The target is an IPExxxVDY family protein from Bacteroidota.

Target sequence: MNKKNIKVDFEYDYDFLLVGICTPLKEYTLSYLLNKQLQTSLKRSQKDVAMTFDDGLEKGKFSQYEFWDEQFQNQWYLIANTCKVLCAEEIQNQGTIFDGHTQNRKKVKKLIPENANTDYFLQIHGIFTEEAKLNLLKKIKNLERIVSAHFITIAELKSKENLII

Starting minibinder sequence: SEFLDKINEQQAKLFLEFIIKYGRVEREEMENFVAEKEKEGLSSKEIAREAIEKYQIDDEFISLFLESIQ

Modelled complex:
């Protein structure tokens, strides 16, 4: 009767919890404060989230922190939504074409452009009760210098594939 | 500097671990850096000073570390 396996990864989307965080905090300060508040151990990943822009002409790296919660079998990521990409096309060239200004011209790029006002995403893989979700959000909002935090419905994101790590 | 005056040798070693955890420095790279500076005769505090320069550690990061060891 049950001879046929259903391949879950073809018919079953990952449901991860996604929190958008708006804050002036630098990434290392936010990850430290989250670790204290949530009793996690986020650490800087060896690799950032890499993306290419403008037909491969511009490359950006978005900072990533990670934590494997062995007790609950949950994978945590903290991911910056902003990076700065060096751009040469509008660099001045008078006198000394290589006076350093070309390397210092930066564009701001977003990992999820439709959520441009979000500074960081907290992405958590696992199963959560509604009480656990609300408690998590409350704890994040209680941190100093958090402007806002809110759950994001992943299905509504046009660029959600950029959050697959 | 004033930062070095606030910490002892063991706290300087903790600072290097803090850079690994919250920065972009792999453990092997830090261990190699430390070994090289120890061969040059530097103390852990002097190595921390050089790490600040090499890894471009800003004052906000340093302040966060000082808070973490209180």

All structures and binding outcomes described here are predicted computationally rather than measured.

The first design changes binder loop residue aspartate 58 to glutamine. Asp58 forms a salt bridge with target Lys26 and a hydrogen bond with target Tyr28. Predicted affinity is essentially unchanged, and the starting design remains the parent sequence. Gln58 makes no lasting contact, and binder Glu60 loses its hydrogen bond to target Thr29, suggesting that these polar interactions contribute little.

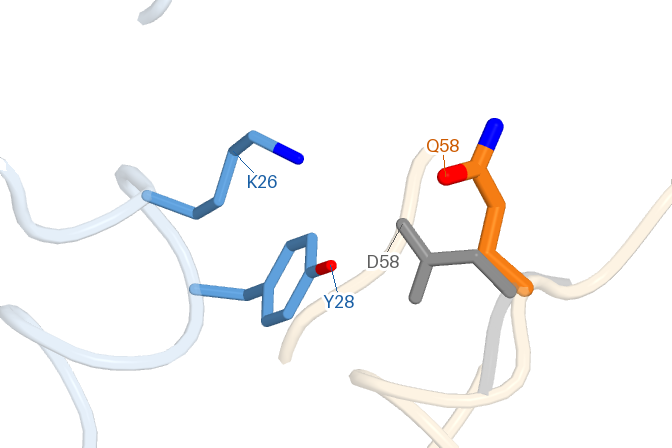
Aspartate 58 to glutamine beside target Lys26 and Tyr28, with the old side chain gray, the new one orange and target residues blue. In every panel, a dashed line is a polar contact in that particular model; the description keeps to bonds found in a majority of the models.

The second design changes arginine 24 to histidine. This binder loop residue lies against target Arg44, despite their like charges, and pairs with target Asp48. Computed binding goes down sharply. The binder shifts, His24 finds no stable partner, and binder Leu64 leaves target Thr29. The short ring may be unable to reproduce arginine's contacts.

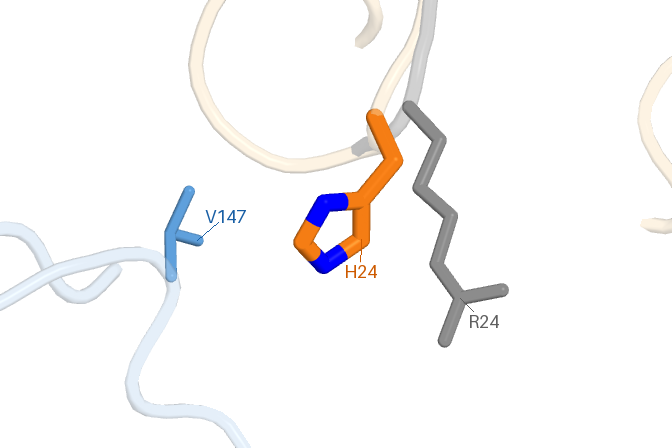
Arginine 24 to histidine, with the old binder overlaid on the new pose and target Val147 drawn.

The third design changes lysine 21 to glutamine in helix 1 and glutamate 67 to phenylalanine in helix 4. Lys21 hydrogen-bonds to target Ser41, rests on Lys43 and pairs backbones with Arg44, while Glu67 only grazes target Tyr32 and Lys36. Predicted affinity increases, and this becomes the parent sequence. Gln21 trades Ser41 for the backbone of target Leu42, Phe67 lies against Tyr32, and binder Glu60 loses its bond to target Thr29. Added aromatic packing is a plausible cause, although this design does not separate the substitutions.

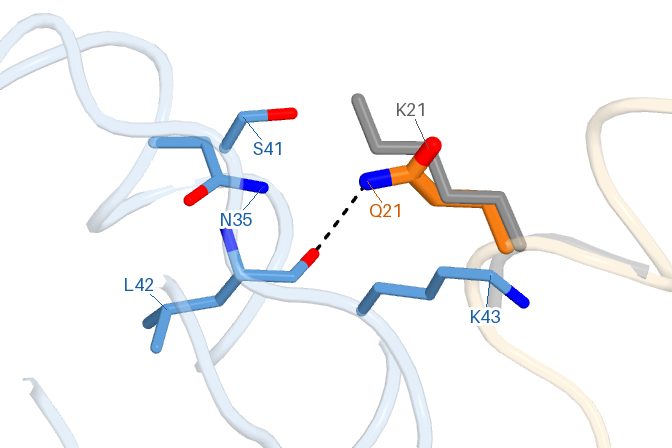
Lysine 21 to glutamine beside target Asn35, Ser41, Leu42 and Lys43.

The fourth design combines phenylalanine 18 to tyrosine with arginine 24 to lysine. Phe18, in helix 1, contacts target Tyr32, and Arg24 now bridges to target Glu27 as well as Asp48. The pair is predicted to destabilize the complex greatly. Tyr18 retains its contact, whereas Lys24 loses both salt bridges but stays beside target Arg44. Uncompensated repulsion may be responsible, as may the new hydroxyl at position 18.

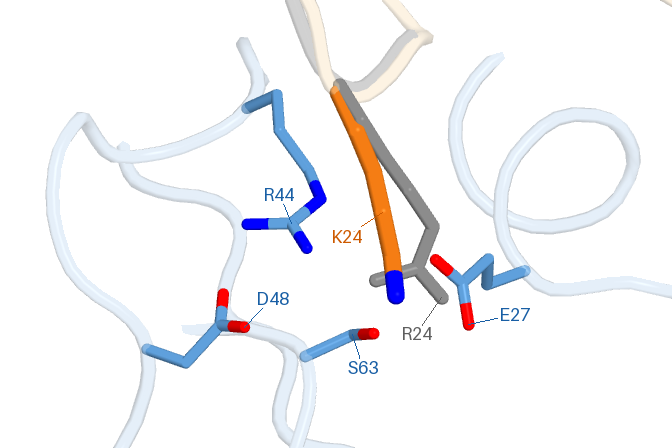
Arginine 24 to lysine beside target Glu27, Arg44, Asp48 and Ser63.

The fifth design changes leucine 64 to valine and serine 68 to leucine, both in helix 4. Leu64 sits against target Tyr28, Thr29 and Tyr32, and Ser68 also touches Tyr32. Predicted affinity is much lower. Val64 scarcely reaches the target, and although Leu68 contacts Tyr32, binder Phe18 and Phe67 no longer do. Redistributing bulk along the helix apparently disrupts the cluster around this tyrosine.

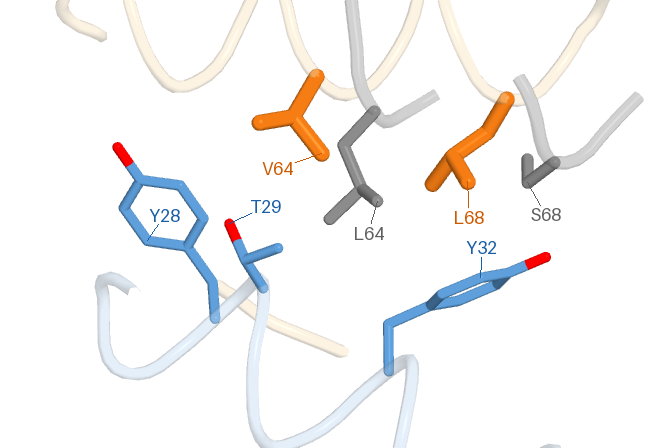
Leucine 64 to valine and serine 68 to leucine beside target Tyr28, Thr29 and Tyr32.

The sixth design pairs glutamine 21 to arginine with leucine 64 to valine. Gln21 engages target residues Leu42 through Arg44, and Leu64 contacts target Tyr28, Thr29 and Tyr32. Computed binding goes down. Arg21 adds a bond to the backbone of target Ser41, and Val64 keeps leucine's partners, so the contacts do not explain the loss. Both valine-containing designs fare worse, which hints that the smaller side chain fits less well.

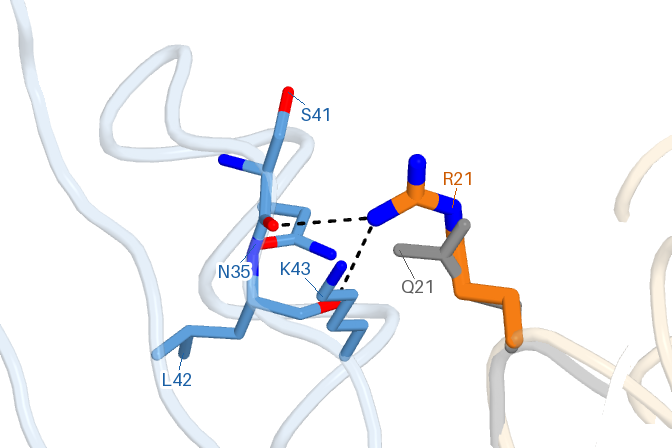
Glutamine 21 to arginine beside target Asn35, Ser41, Leu42 and Lys43.

The seventh design changes tyrosine 22 to lysine and arginine 24 to methionine. Tyr22, in helix 1, rests against target Tyr28, Ser31 and Tyr32, hydrogen-bonds to Asn35 and makes a backbone hydrogen bond to Tyr65. Arg24 contacts target Glu27, Arg44 and Asp48. These substitutions are expected to hurt severely. The binder can no longer be placed reliably. Losing the aromatic ring, the salt bridges or both could account for this.

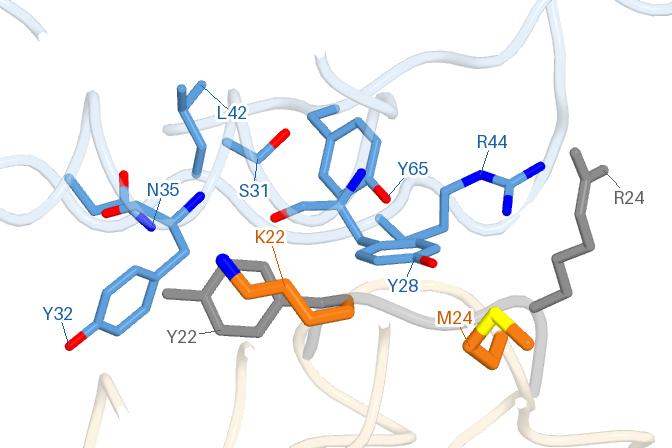
Tyrosine 22 to lysine and arginine 24 to methionine, overlaid on the earlier pose beside target Tyr28, Tyr32, Asn35, Arg44 and Tyr65.

The eighth design changes glycine 23 to leucine in the binder loop, where glycine only brushes target Arg44. Computed binding goes up, and the design becomes the new parent sequence. Leu23 settles against target Tyr28. Binder Arg24 now lies along target Gln46 and bonds to its backbone, while the backbone of binder Val25 also bonds to Gln46. Leucine probably buries more hydrophobic surface and may help position the loop.

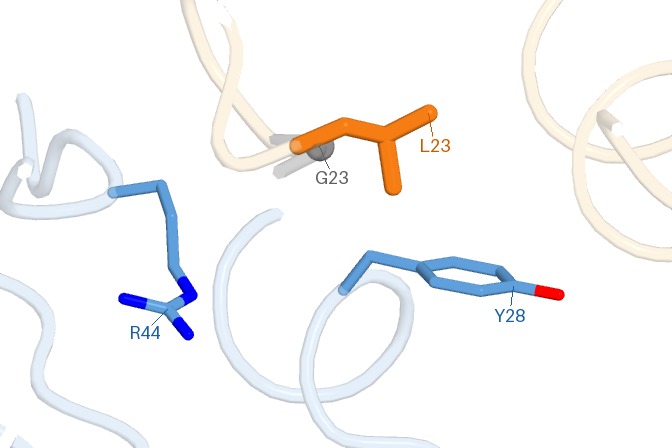
Glycine 23 to leucine beside target Tyr28 and Arg44.

The ninth design changes valine 25 to serine and phenylalanine 61 to valine. Val25 makes the backbone bond to target Gln46, and Phe61, in helix 4, engages target Tyr28 through packing and a backbone hydrogen bond. Predicted affinity decreases steeply. Both bonds disappear, although Val61 still touches Tyr28. Binder Arg24 leaves target Arg44, and binder Arg27 moves against target Lys43, a like charge, and the Arg44 backbone. Either this loop rearrangement or reduced coverage of Tyr28 could be the cause.

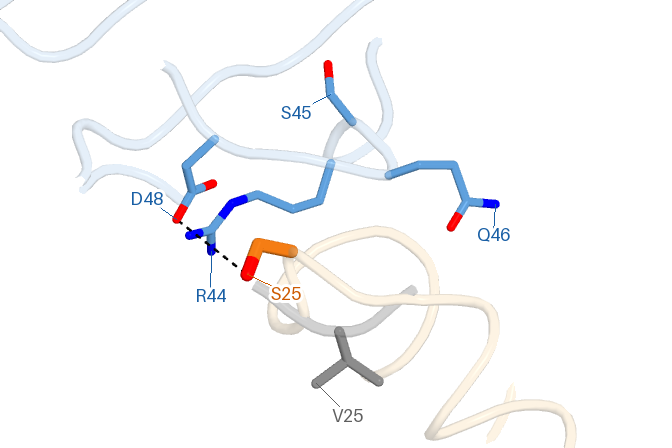
Valine 25 to serine beside target Arg44, Ser45, Gln46 and Asp48, with the old binder overlaid on the new pose.

The tenth design reverts glutamine 21 to lysine. The glutamine bonds to the backbone of target Leu42 and contacts Lys43 and Arg44. Computed binding holds steady, and the parent sequence is retained. Lys21 bonds to target Ser41 instead of Leu42 and keeps the other contacts. The two residues appear interchangeable here, suggesting that Phe67 supplies the gain in the third design.

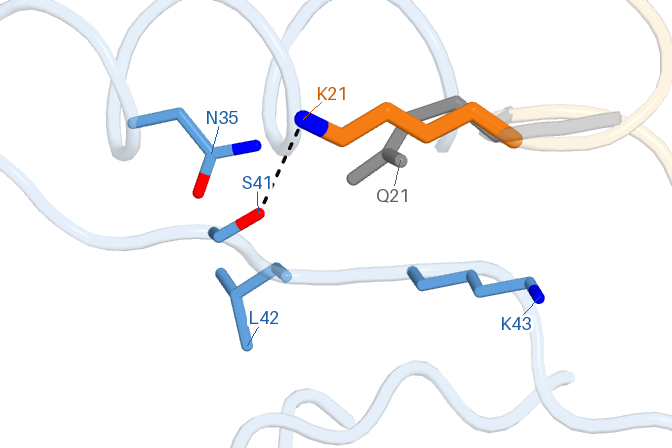
Glutamine 21 to lysine beside target Asn35, Ser41, Leu42 and Lys43.

The eleventh design combines arginine 24 to aspartate with phenylalanine 67 to leucine. Arg24 contacts target Arg44 and Gln46, and Phe67 contacts target Tyr32. Predicted affinity is about the same, and neither substitution is kept. Asp24 stays against Arg44 but approaches the like-charged target Asp48, Leu67 has no persistent contact, and binder Val25 loses its bond to Gln46. Relief of repulsion with Arg44 may offset these losses, or they may matter little once Leu23 is present.

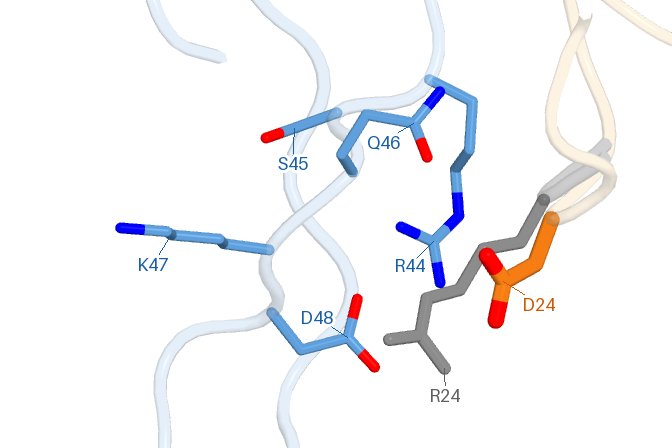
Arginine 24 to aspartate beside target residues Arg44 through Asp48.

The twelfth design changes leucine 23 to phenylalanine and glutamate 60 to lysine. Both original residues touch target Tyr28, and Glu60, in helix 4, forms a salt bridge with target Lys26. The combination is predicted to destabilize the complex strongly. Phe23 still meets Tyr28, but Lys60 touches only Lys26, which also loses its bridge to binder Asp58. The loop's hydrogen bonds to target Gln46 break as well. Charge reversal beside Lys26 is a likely contributor, though the larger ring may also displace the loop.

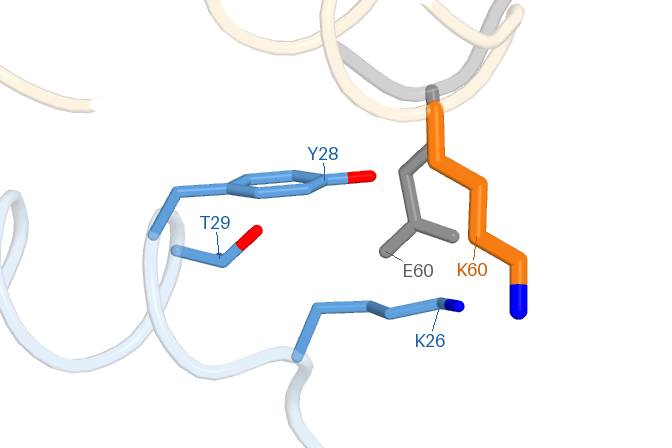
Glutamate 60 to lysine beside target Lys26, Tyr28 and Thr29.

The thirteenth design changes tyrosine 22 to tryptophan. In the parent sequence, Tyr22 contacts target Ser31, Tyr32, Asn35 and Tyr65. Predicted affinity is far lower. Trp22 adds packing against Tyr65 but lacks the hydrogen bond to Asn35. Binder Gln21 releases target Leu42, and binder Arg24 moves from target Gln46 to Ser63. The site seems to suit tyrosine's size and hydroxyl, so aromatic character alone is probably insufficient.

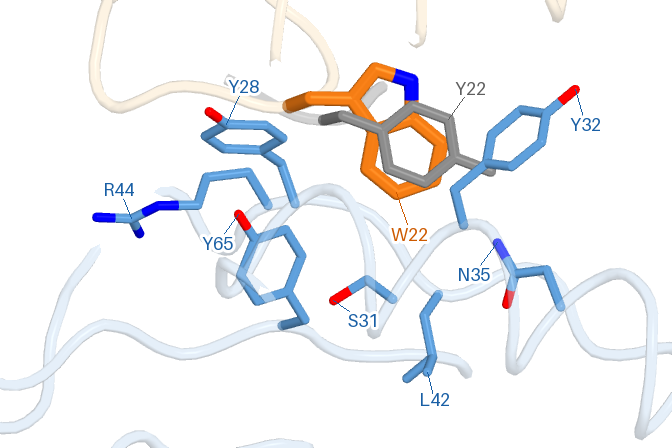
Tyrosine 22 to tryptophan beside target Ser31, Tyr32, Asn35, Leu42 and Tyr65.

The fourteenth design changes arginine 24 to glutamine, replacing a side chain that lies along target Arg44 and Gln46. No appreciable effect on binding is expected, and the parent sequence stands. Gln24 preserves those contacts, including the bond to the Gln46 backbone, and hydrogen-bonds to target Asp48. A positive charge therefore seems unnecessary in this background.

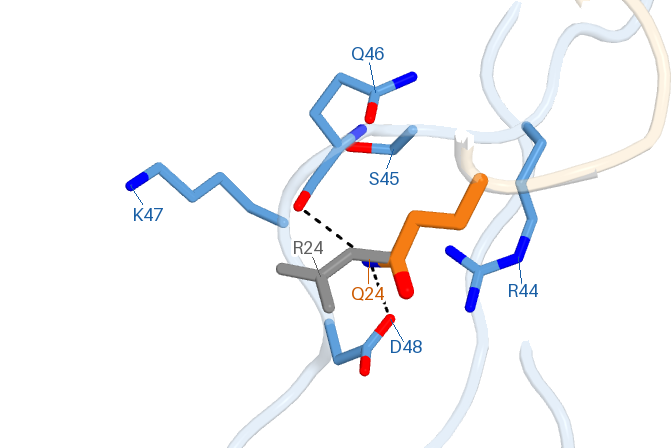
Arginine 24 to glutamine beside target residues Arg44 through Asp48.

The fifteenth design changes phenylalanine 61 to arginine. Phe61 lies against target Tyr28 and bonds to it through the backbone. Computed binding goes down drastically, and no reliable bound arrangement emerges. A flexible, charged side chain is probably a poor replacement for the hydrophobic ring, particularly near target Lys26.

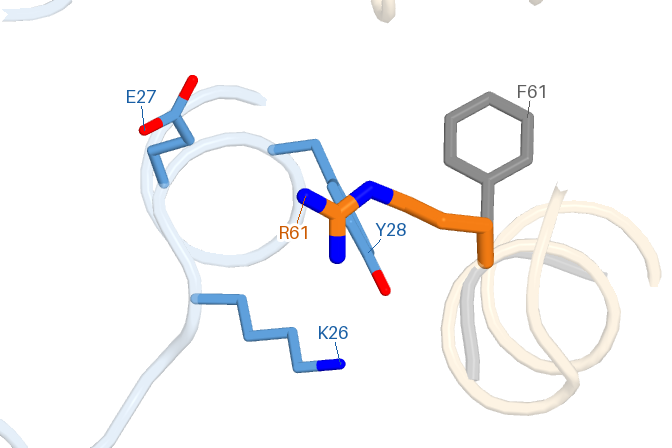
Phenylalanine 61 to arginine, overlaid on the earlier pose beside target Lys26, Glu27 and Tyr28.

The sixteenth design changes glutamate 26 to asparagine in the binder loop, where Glu26 rests on target Gln46. Predicted affinity stays level, and the substitution is not adopted. Asn26 only skims Gln46, and binder Arg27 approaches the like-charged target Lys43. The glutamate's contact appears dispensable.

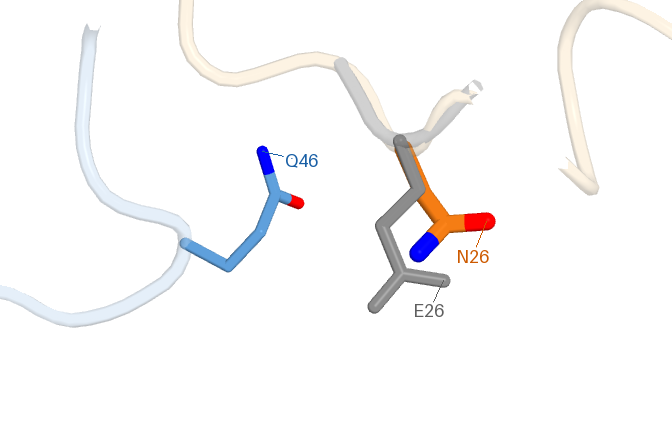
Glutamate 26 to asparagine beside target Gln46.

The best design overall is the eighth, carrying lysine 21 to glutamine, glycine 23 to leucine and glutamate 67 to phenylalanine. Its predicted affinity is much higher than that of the starting design, and its interface is modelled with confidence.

Final sequence: SEFLDKINEQQAKLFLEFIIQYLRVEREEMENFVAEKEKEGLSSKEIAREAIEKYQIDDEFISLFLFSIQ

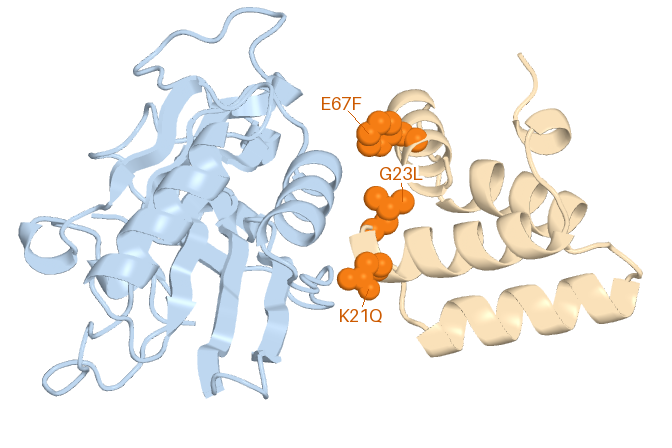
The final complex, with the target pale blue, the binder pale orange and side chains that differ from the start as orange spheres.

The predictions favor a binder that surrounds target Tyr28 and Tyr32 with well-fitted hydrophobic side chains. Binder Leu23 and Phe61 cover the first, Phe18 and Phe67 cover the second, and Leu64 spans both. They also favor tyrosine at binder position 22, hydrogen-bonded to target Asn35, and probably an acidic residue at position 60, facing target Lys26.

Other binder positions are more permissive. Position 21 accepts lysine or glutamine, and positions 26 and 58 tolerate neutral amides. With Leu23 present, position 24 accepts arginine or glutamine, or aspartate alongside Leu67.

The predictions argue against tryptophan at 22, arginine at 61 and, at least in the starting loop, histidine at 24. Combined substitutions also suggest, less conclusively, avoiding valine at 61 or 64, leucine at 68 and lysine at 22, 24 or 60.